The target is a glutathione S-transferase from Rosales, possibly a single domain of the protein. Its binding site is a largely helical surface with adjoining loops.

Target sequence: MANPSFVDCATKVWTTKGDEHEAAKKGFLESIKLLVGELGDKPFFGGGTLGFVDVSLVSFYSWLSGCEKFGNFSVEEESPDFIAWAKRCLQKESVSRSLPDQDKVYDFVVQLRKLKGLE

Starting binder sequence: MEEEEEEEEEEEEEEESSKDKLIRKLVKILAYYYILLAVYADVNSEEVKKMLKKLRKELKKLAEEFLEEEEEQ

Predicted structure:
């Protein structure tokens, strides 16, 4: 597991309401800013090449549209360098062809929200 | 002329065979792991918990293989 705080905050963006939702949104965006800071000028967290941290984080990519929709924010607006990094990872076919379809993950998010009574 | 049939080369497959294979496995297993985490948050079942435990072990194994591949480069 690369970053349980990142994934935990992201999951809570679309599974919670009220104060917990707002805290999750702030925590998620703050975690992204910390990751961008750690990335610095490097193209990948592994340095010049894609490493394990990159693989772990980018494997969550297909969940971002649900987080943005239900959190009412844009990751690109908040942290453009994070999206630039993700796109660099996606240029590797071993990453991009292995990720689940983003539209299917979004539909799954909607189904889970219905089960929790948030729809 | 039989020699015309041998002009195409399969050059790119060897570059992708070891590290890229591990990346494909890791991304697929991690994506499935994230789905199970989402399910477990809604359904606190012992069966989902056991599946998560098995995936963590497999992820640890693949992570070790990935790091070993990087050392050999």
């Amino acid at each position: 597991m690369a970053n349980p705080s990142f994934v935990d905050c992201a999951t809570k963006v679309w599974t919670t309401k009220g104060d917990e939702h707002e805290a999750a949104k702030k925590g998620f965006l703050e975690s992204i800013k910390l990751l961008v800071g750690e990335l610095g000028d490097k193209p990948f967290f592994g340095g010049g090449t894609l490493g394990f941290v990159d693989v772990s984080l980018v494997s969550f990519y297909s969940w971002l549209s649900g987080c943005e929709k239900f959190g009412n924010f844009s990751v690109e607006e908040e942290s453009p360098d994070f999206i630039a990094w993700a796109k660099r990872c996606l240029q590797k076919e071993s990453v991009s062809r292995s990720l689940p379809d983003q539209d299917k993950v979004y539909d799954f998010v909607v189904q889970l929200r219905k089960l929790k009574g948030l729809e | 002329m039989e020699e015309e049939e041998e002009e195409e080369e399969e050059e790119e497959e060897e570059e992708e065979s070891s590290k890229d294979k591990l990346i494909r496995k890791l991304v697929k297993i991690l994506a499935y792991y994230y789905i199970l985490l989402a399910v477990y948050a809604d359904v606190n079942s012992e069966e989902v918990k056991k599946m998560l435990k098995k995936l963590r072990k497999e992820l640890k194994k693949l992570a070790e293989e990935f790091l070993e591949e990087e050392e050999e480069q």

The binder is a 73-residue minibinder. Its helix 2 runs from target L50 and S94, past S56, S59 and P100, to W14, W63, F108 and K116, while its helix 3 rests against target F52. All structures and outcomes here are computed, and none has been tested experimentally. Each round mutates the best binder so far, called the template, and is compared with it.

Round 1. In brief, the prediction for L30→S/Y33→W is much worse binding. Binder L30 lies against target V55, S56 and S59, whereas serine only grazes S59. Neither residue at position 33 holds a contact, so the lost leucine packing is the likelier cause. The template is unchanged.

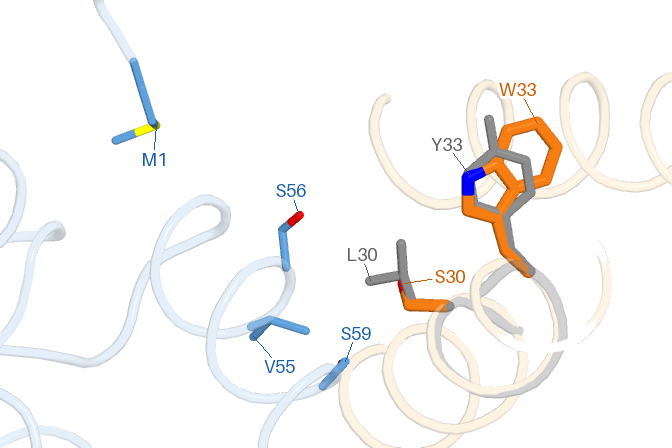
Binder L30→S/Y33→W near target V55, S56 and S59, with old side chains gray, new ones orange and target residues blue. In every panel, a dashed line is a polar contact in that particular model; the text goes by what most predictions agree on, which may be fewer bonds.

Round 2. R24→Q/K28→V is predicted to destabilize the complex. The long binder side chains R24 and K28 rest on target S94 and S98, respectively. Their shorter replacements hardly reach these serines, which suggests that length matters along this edge. Both mutations are dropped.

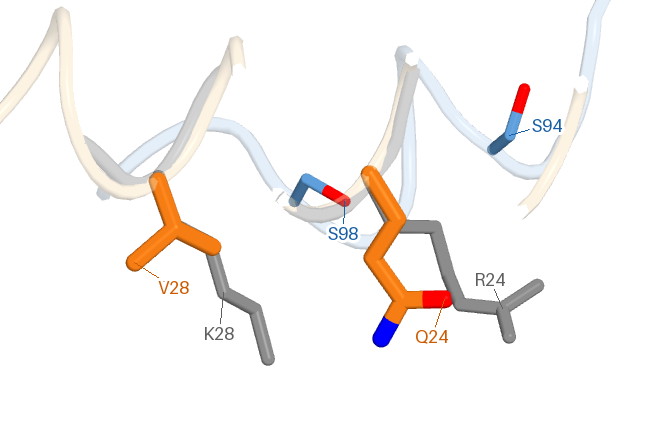
Binder R24→Q/K28→V beside target S94 and S98.

Round 3. The predicted effect of A38→Y/D42→I on binding is positive. Binder A38 touches target W14 and W63, and tyrosine extends that contact to T15, V109 and L112. Binder I42 gives up the aspartate's salt bridge to target K116 but packs against L112 and K116. Greater burial of this hydrophobic patch plausibly outweighs the lost charge pair. The double mutant becomes the template.

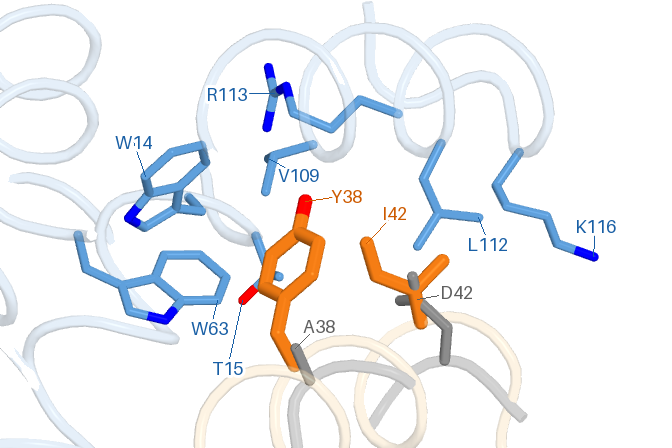
Binder A38→Y/D42→I among target W14, T15, W63, L112 and K116.

Round 4. With K19→E/K28→V/L30→K/I35→F, the modelled association deteriorates. Binder E19 lacks the lysine's hydrogen bond to the target L50 backbone, V28 scarcely meets S98, and K30 keeps S56 and S59 but loses V55. Binder F35 covers target W63 and F108 as isoleucine does, while Y38 slips off T15 and L112. No single loss can be blamed, and the template stays.

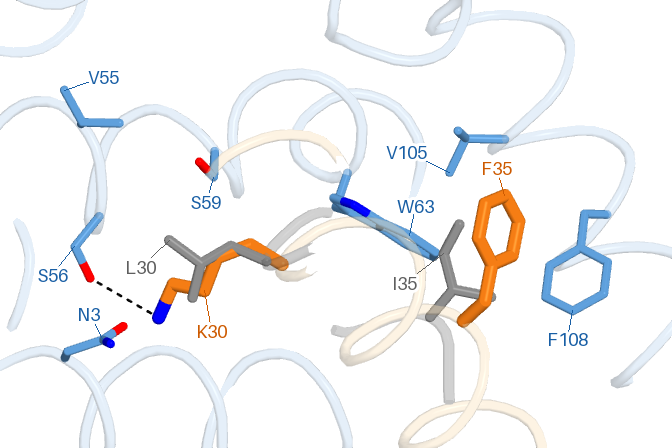
Binder L30→K/I35→F near target V55, S56, S59, W63 and F108.

Round 5. R24→H/V27→N gives a binder predicted to bind far worse. In the template, binder R24 meets target S94, and V27 sits against S98 and L99. The variant cannot be placed reliably on the target, so its contacts are unknown. Burying a polar amide beside target L99 could be costly, although H24 may also contribute. The variant is discarded.

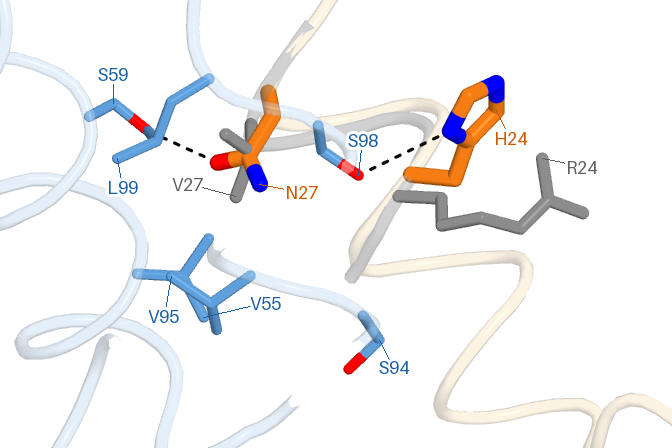
Binder R24→H/V27→N with target S94, S98 and L99.

Round 6. For Y38→I/I42→E, the one-word prediction is worse. Binder I38 retains target W14 and W63 and adds F108, but gives up the tyrosine's contacts with T15, V109 and L112. Binder E42 still lies against target L112 and restores the salt bridge to K116, which apparently does not compensate. The template keeps Y38 and I42.

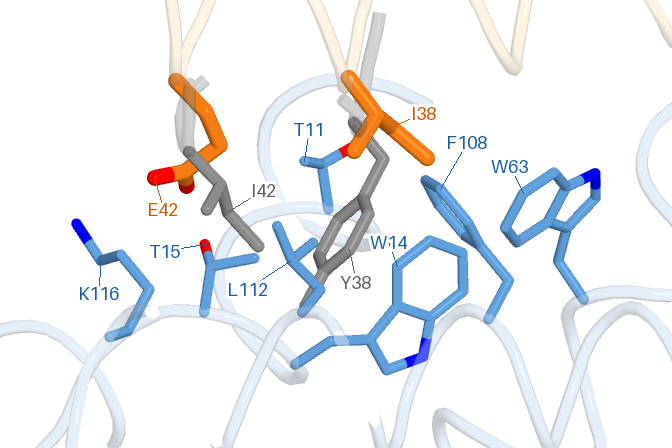
Binder Y38→I/I42→E among target W14, T15, W63, F108, L112 and K116.

Round 7. I35→F/Y38→K leaves the computed stability of the complex about the same. Binder K38 keeps only target W14 and W63, while F35 adds V109 to the W63 and F108 contacts of isoleucine. Binder Y34 also gains target W63, and A41 gains T15. These gains may offset the lost tyrosine ring. Neither mutation is adopted.

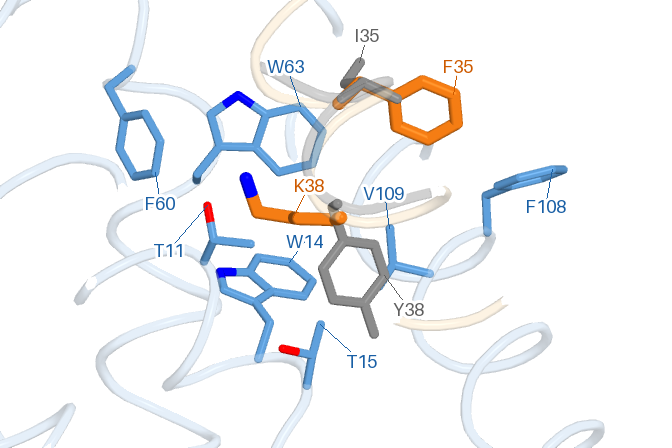
Binder I35→F/Y38→K near target W14, W63, F108 and V109.

Round 8. The expected effect of A31→N/I35→F/A41→M/L59→Y on binding is favorable. Binder N31 keeps the alanine's contact with target P100 and adds hydrogen bonds to W63 and the S59 backbone, so its amide has partners. Binder F35 adds target P100 to W63 and F108, and M41 reaches T15, beyond the alanine's range. On helix 3, Y59 meets target F52, where leucine has no stable contact.

Elsewhere, binder D20 and Y38 gain hydrogen bonds to target S94 and T11, respectively. Binder L30 loses target V55, and Y34 loses S59 and its bond to the S56 backbone. The credit cannot be divided, and all four mutations enter the template.

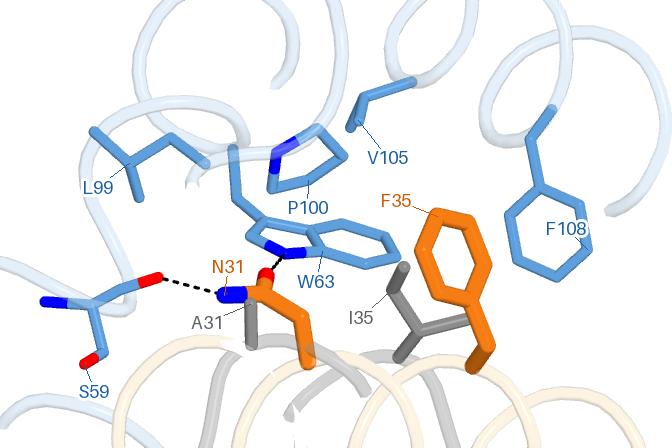
Binder A31→N/I35→F beside target S59, W63, P100 and F108.

Round 9. With K61→R/L67→K, the predicted association holds. Binder position 61 stays off the target. K67 lies against target F52 as leucine does, probably through the aliphatic part of its side chain. The template is retained.

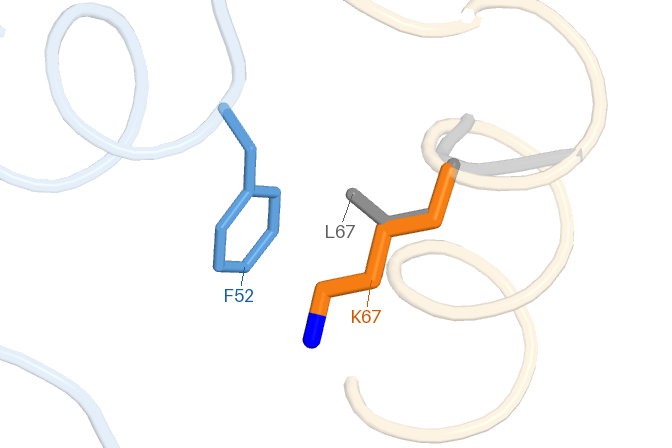
Binder L67→K next to target F52.

Round 10. With E13→K/E69→W, the binder is expected to bind about as well as before. Neither the loop position 13 nor position 69 in helix 3 engages the target, before or after mutation. Binder Y59 loses target F52 at no evident cost. The mutations are not kept.

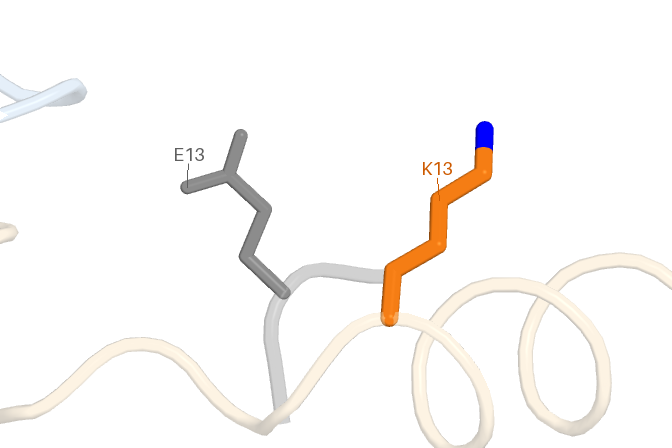
Binder E13→K, with the old binder overlaid on the new pose and no target residue near enough to draw.

Round 11. In a word, the prediction for I23→L/I42→E is neutral. Binder L23 preserves the isoleucine's contacts with target L50, V55, S94 and V95 and adds K92, although binder D20 leaves S94. Binder E42 trades packing on target L112 for a salt bridge to K116. Glutamate thus appears tolerable here, which points to I38 as the liability in round 6. The template stands.

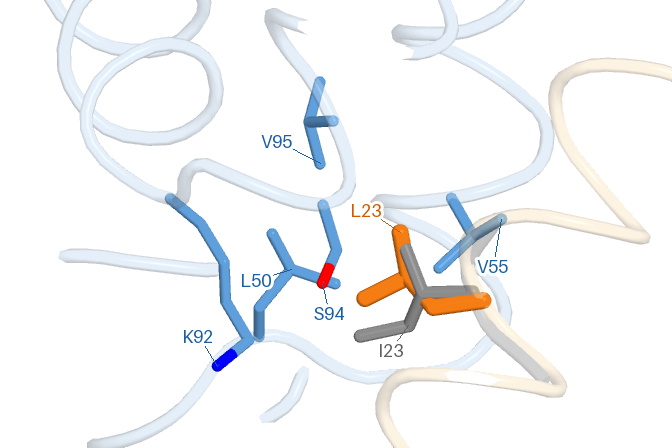
Binder I23→L among target L50, V55, K92, S94 and V95.

Round 12. I23→F/K28→A/I42→L/E70→K strongly destabilizes the modelled complex. Binder F23 keeps target L50 and V55 but loses S94 and V95, and A28 no longer reaches S98. Binder K19, D20 and R24 also lose interactions with target L50 or S94, so the ring may be prying this end away. Binder L42 reproduces the isoleucine's contacts, and K70 forfeits only marginal ones. The set is rejected.

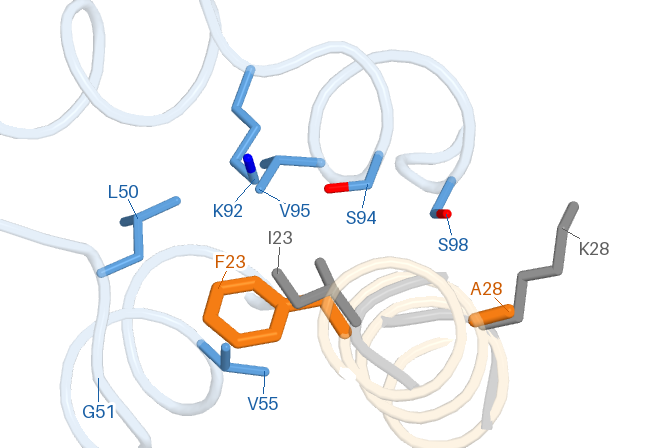
Binder I23→F/K28→A near target L50, V55, S94, V95 and S98.

Round 13. The computed effect of E16→R/L30→V/A63→L/E70→N on binding is strongly negative. Binder V30 retains target S59 but falls short of S56. Binder L63 touches target F52 as alanine does, but binder L26 loses F52, perhaps through crowding. Positions 16 and 70 have only glancing contacts to lose, leaving V30 and L63 as the main suspects. The template is unchanged.

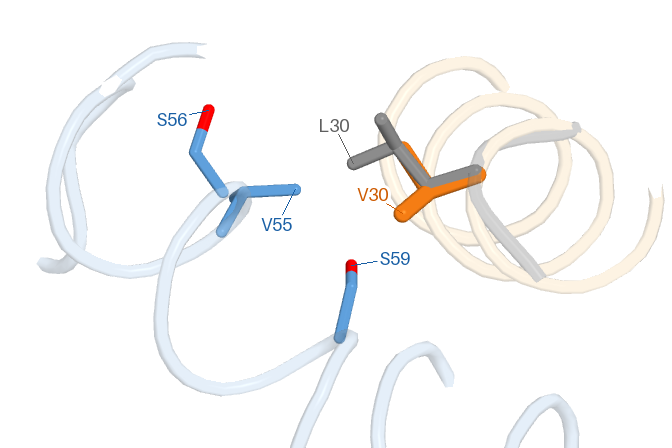
Binder L30→V beside target V55, S56 and S59.

Round 14. With I23→L/L30→R, the predicted association weakens. Binder L23 makes the same contacts as in round 11, which directs suspicion to R30. The arginine keeps target S59 and replaces packing on S56 with a hydrogen bond, while binder K19 and D20 lose their bonds to target L50 and S94. A long, charged side chain may fit poorly here. Neither mutation is carried forward.

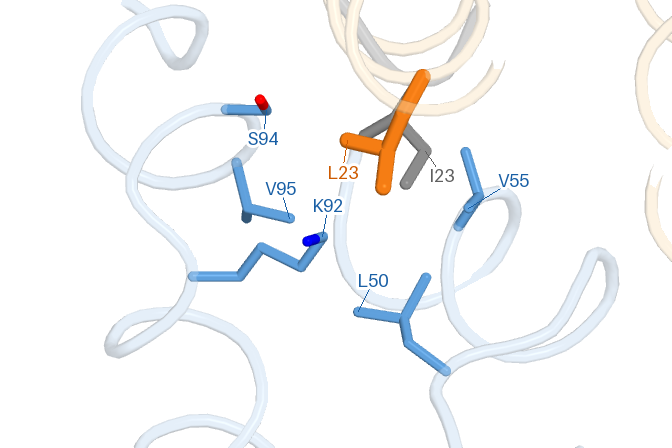
Binder I23→L with target L50, V55, K92, S94 and V95.

Round 15. E9→H/K28→L/Y38→T/E70→D yields a binder predicted to bind less well. Binder T38 keeps target W14 and F108 but loses W63, L112 and the tyrosine's hydrogen bond to T11. Binder L28 still meets target S98, position 9 remains off the interface, and position 70 remains peripheral. The smaller residue at 38 is the most plausible cause, and the template stays.

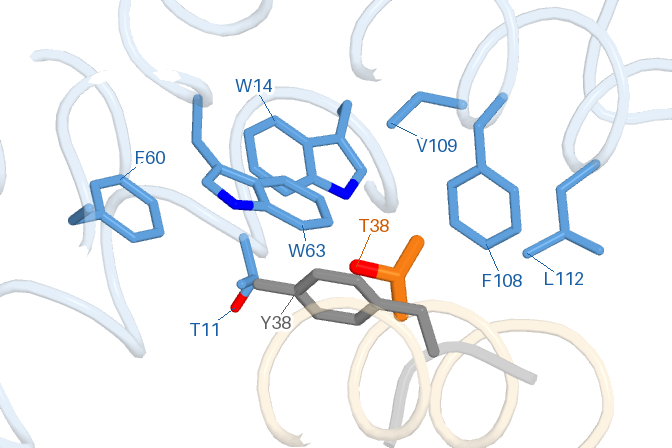
Binder Y38→T among target T11, W14, W63, F108 and L112.

Round 16. The prediction for N31→H/Y38→L/M41→L/F66→Y is, in short, worse binding. Binder H31 preserves the hydrogen bond to target W63 but not that to the S59 backbone. Binder L38 loses target T11 and L112, L41 loses T15, and Y66 keeps G51 and F52 but not V55. Every mutation removes something, so the cost may be shared. All are dropped.

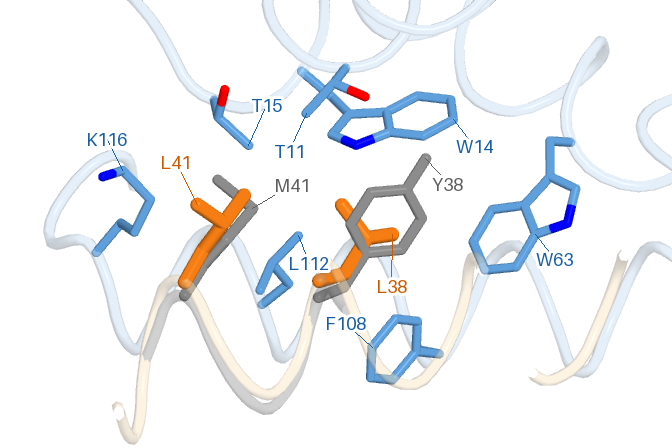
Binder Y38→L/M41→L near target T11, W14, T15, W63, F108 and L112.

Round 17. L30→G/I42→Y lowers the computed stability of the complex. Binder G30 loses target S56 and only brushes S59, and glycine generally weakens a helix. Binder Y42 keeps target L112 and K116 but loses L115. The contacts do not explain why the drop is smaller than with serine or valine at position 30. The template is retained.

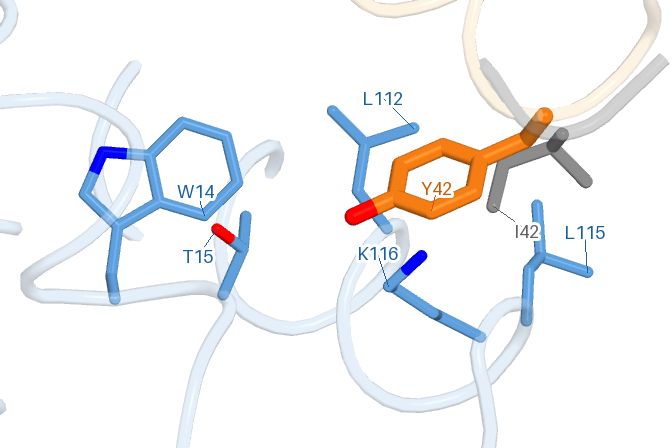
Binder I42→Y beside target L112, L115 and K116.

Round 18. The predicted effect of D20→S/A63→T on binding is neutral. Binder S20 gives up the aspartate's salt bridge to target K92 and hydrogen bond to S94, while T63 maintains the alanine's contact with F52. These polar links may be worth little because water competes for them at the rim. Neither mutation is adopted.

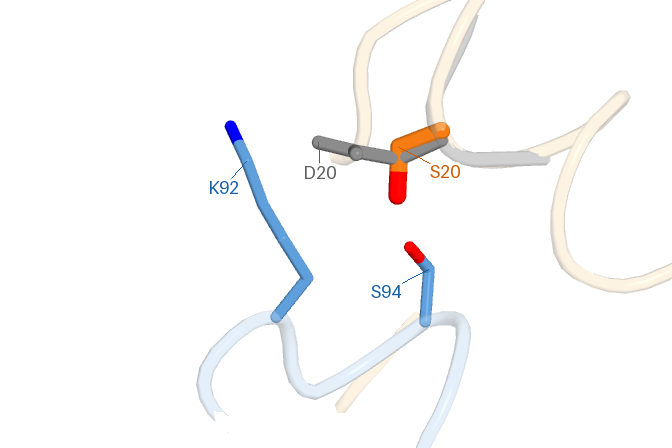
Binder D20→S next to target K92 and S94.

Round 19. With E13→D/E16→D/I42→T/E70→I, the modelled association is essentially unchanged. Binder T42, β-branched like isoleucine, preserves the contacts with target L112, L115 and K116. Positions 13, 16 and 70 touch the target faintly or not at all, and binder M41 shifts from target T15 to T11. The template stays.

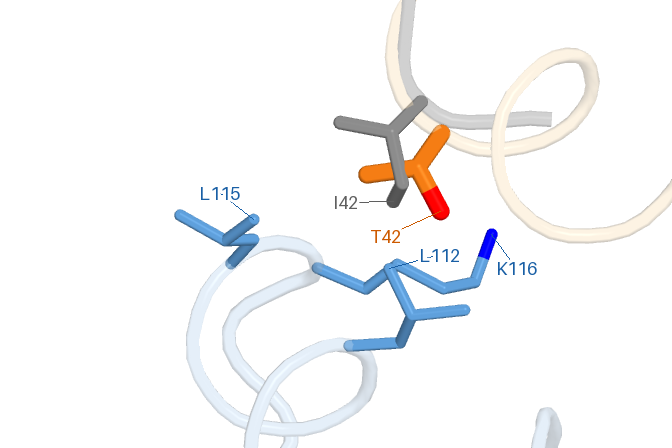
Binder I42→T with target L112, L115 and K116.

The best design is the template from round 8, which carries A31→N/I35→F/A38→Y/A41→M/D42→I/L59→Y. It has a confidently modelled interface and is predicted to bind far better than the starting binder.

Final binder sequence: MEEEEEEEEEEEEEEESSKDKLIRKLVKILNYYYFLLYVYMIVNSEEVKKMLKKLRKEYKKLAEEFLEEEEEQ

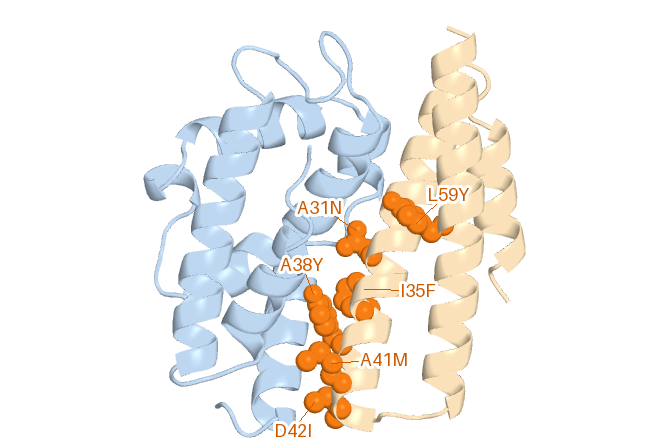
The final complex, with the target pale blue, the binder pale orange and side chains that differ from the start shown as orange spheres.

Against this target, the predictions favor a helix that fills the patch around target W14, W63, F108 and L112 with aromatic side chains, here binder Y34, F35 and Y38. Tyrosine at 38 both packs broadly and bonds to target T11. Isoleucine, threonine and leucine there all occur in variants predicted to be weaker, while lysine breaks even alongside F35. The favored design also has asparagine at 31, bonded to target S59 and W63, and methionine at 41, reaching T15.

Further along the helix, the predictions favor leucine at binder position 30 against target S56 and S59, valine at 27 against L99, and isoleucine or leucine at 23 against L50, V55 and V95. Long side chains at 24 and 28 reach target S94 and S98, and binder L26, a small residue at 63 and F66 cover target F52. Position 42 tolerates isoleucine, threonine or glutamate, the salt bridge from position 20 appears dispensable, and positions 13, 61 and 69 seem permissive.

The changes to avoid are shrinking or charging position 30, a ring at 23, a polar residue at 27 and shorter side chains at 24 and 28. Because mutations are always tested in groups, these position-by-position preferences remain inferences.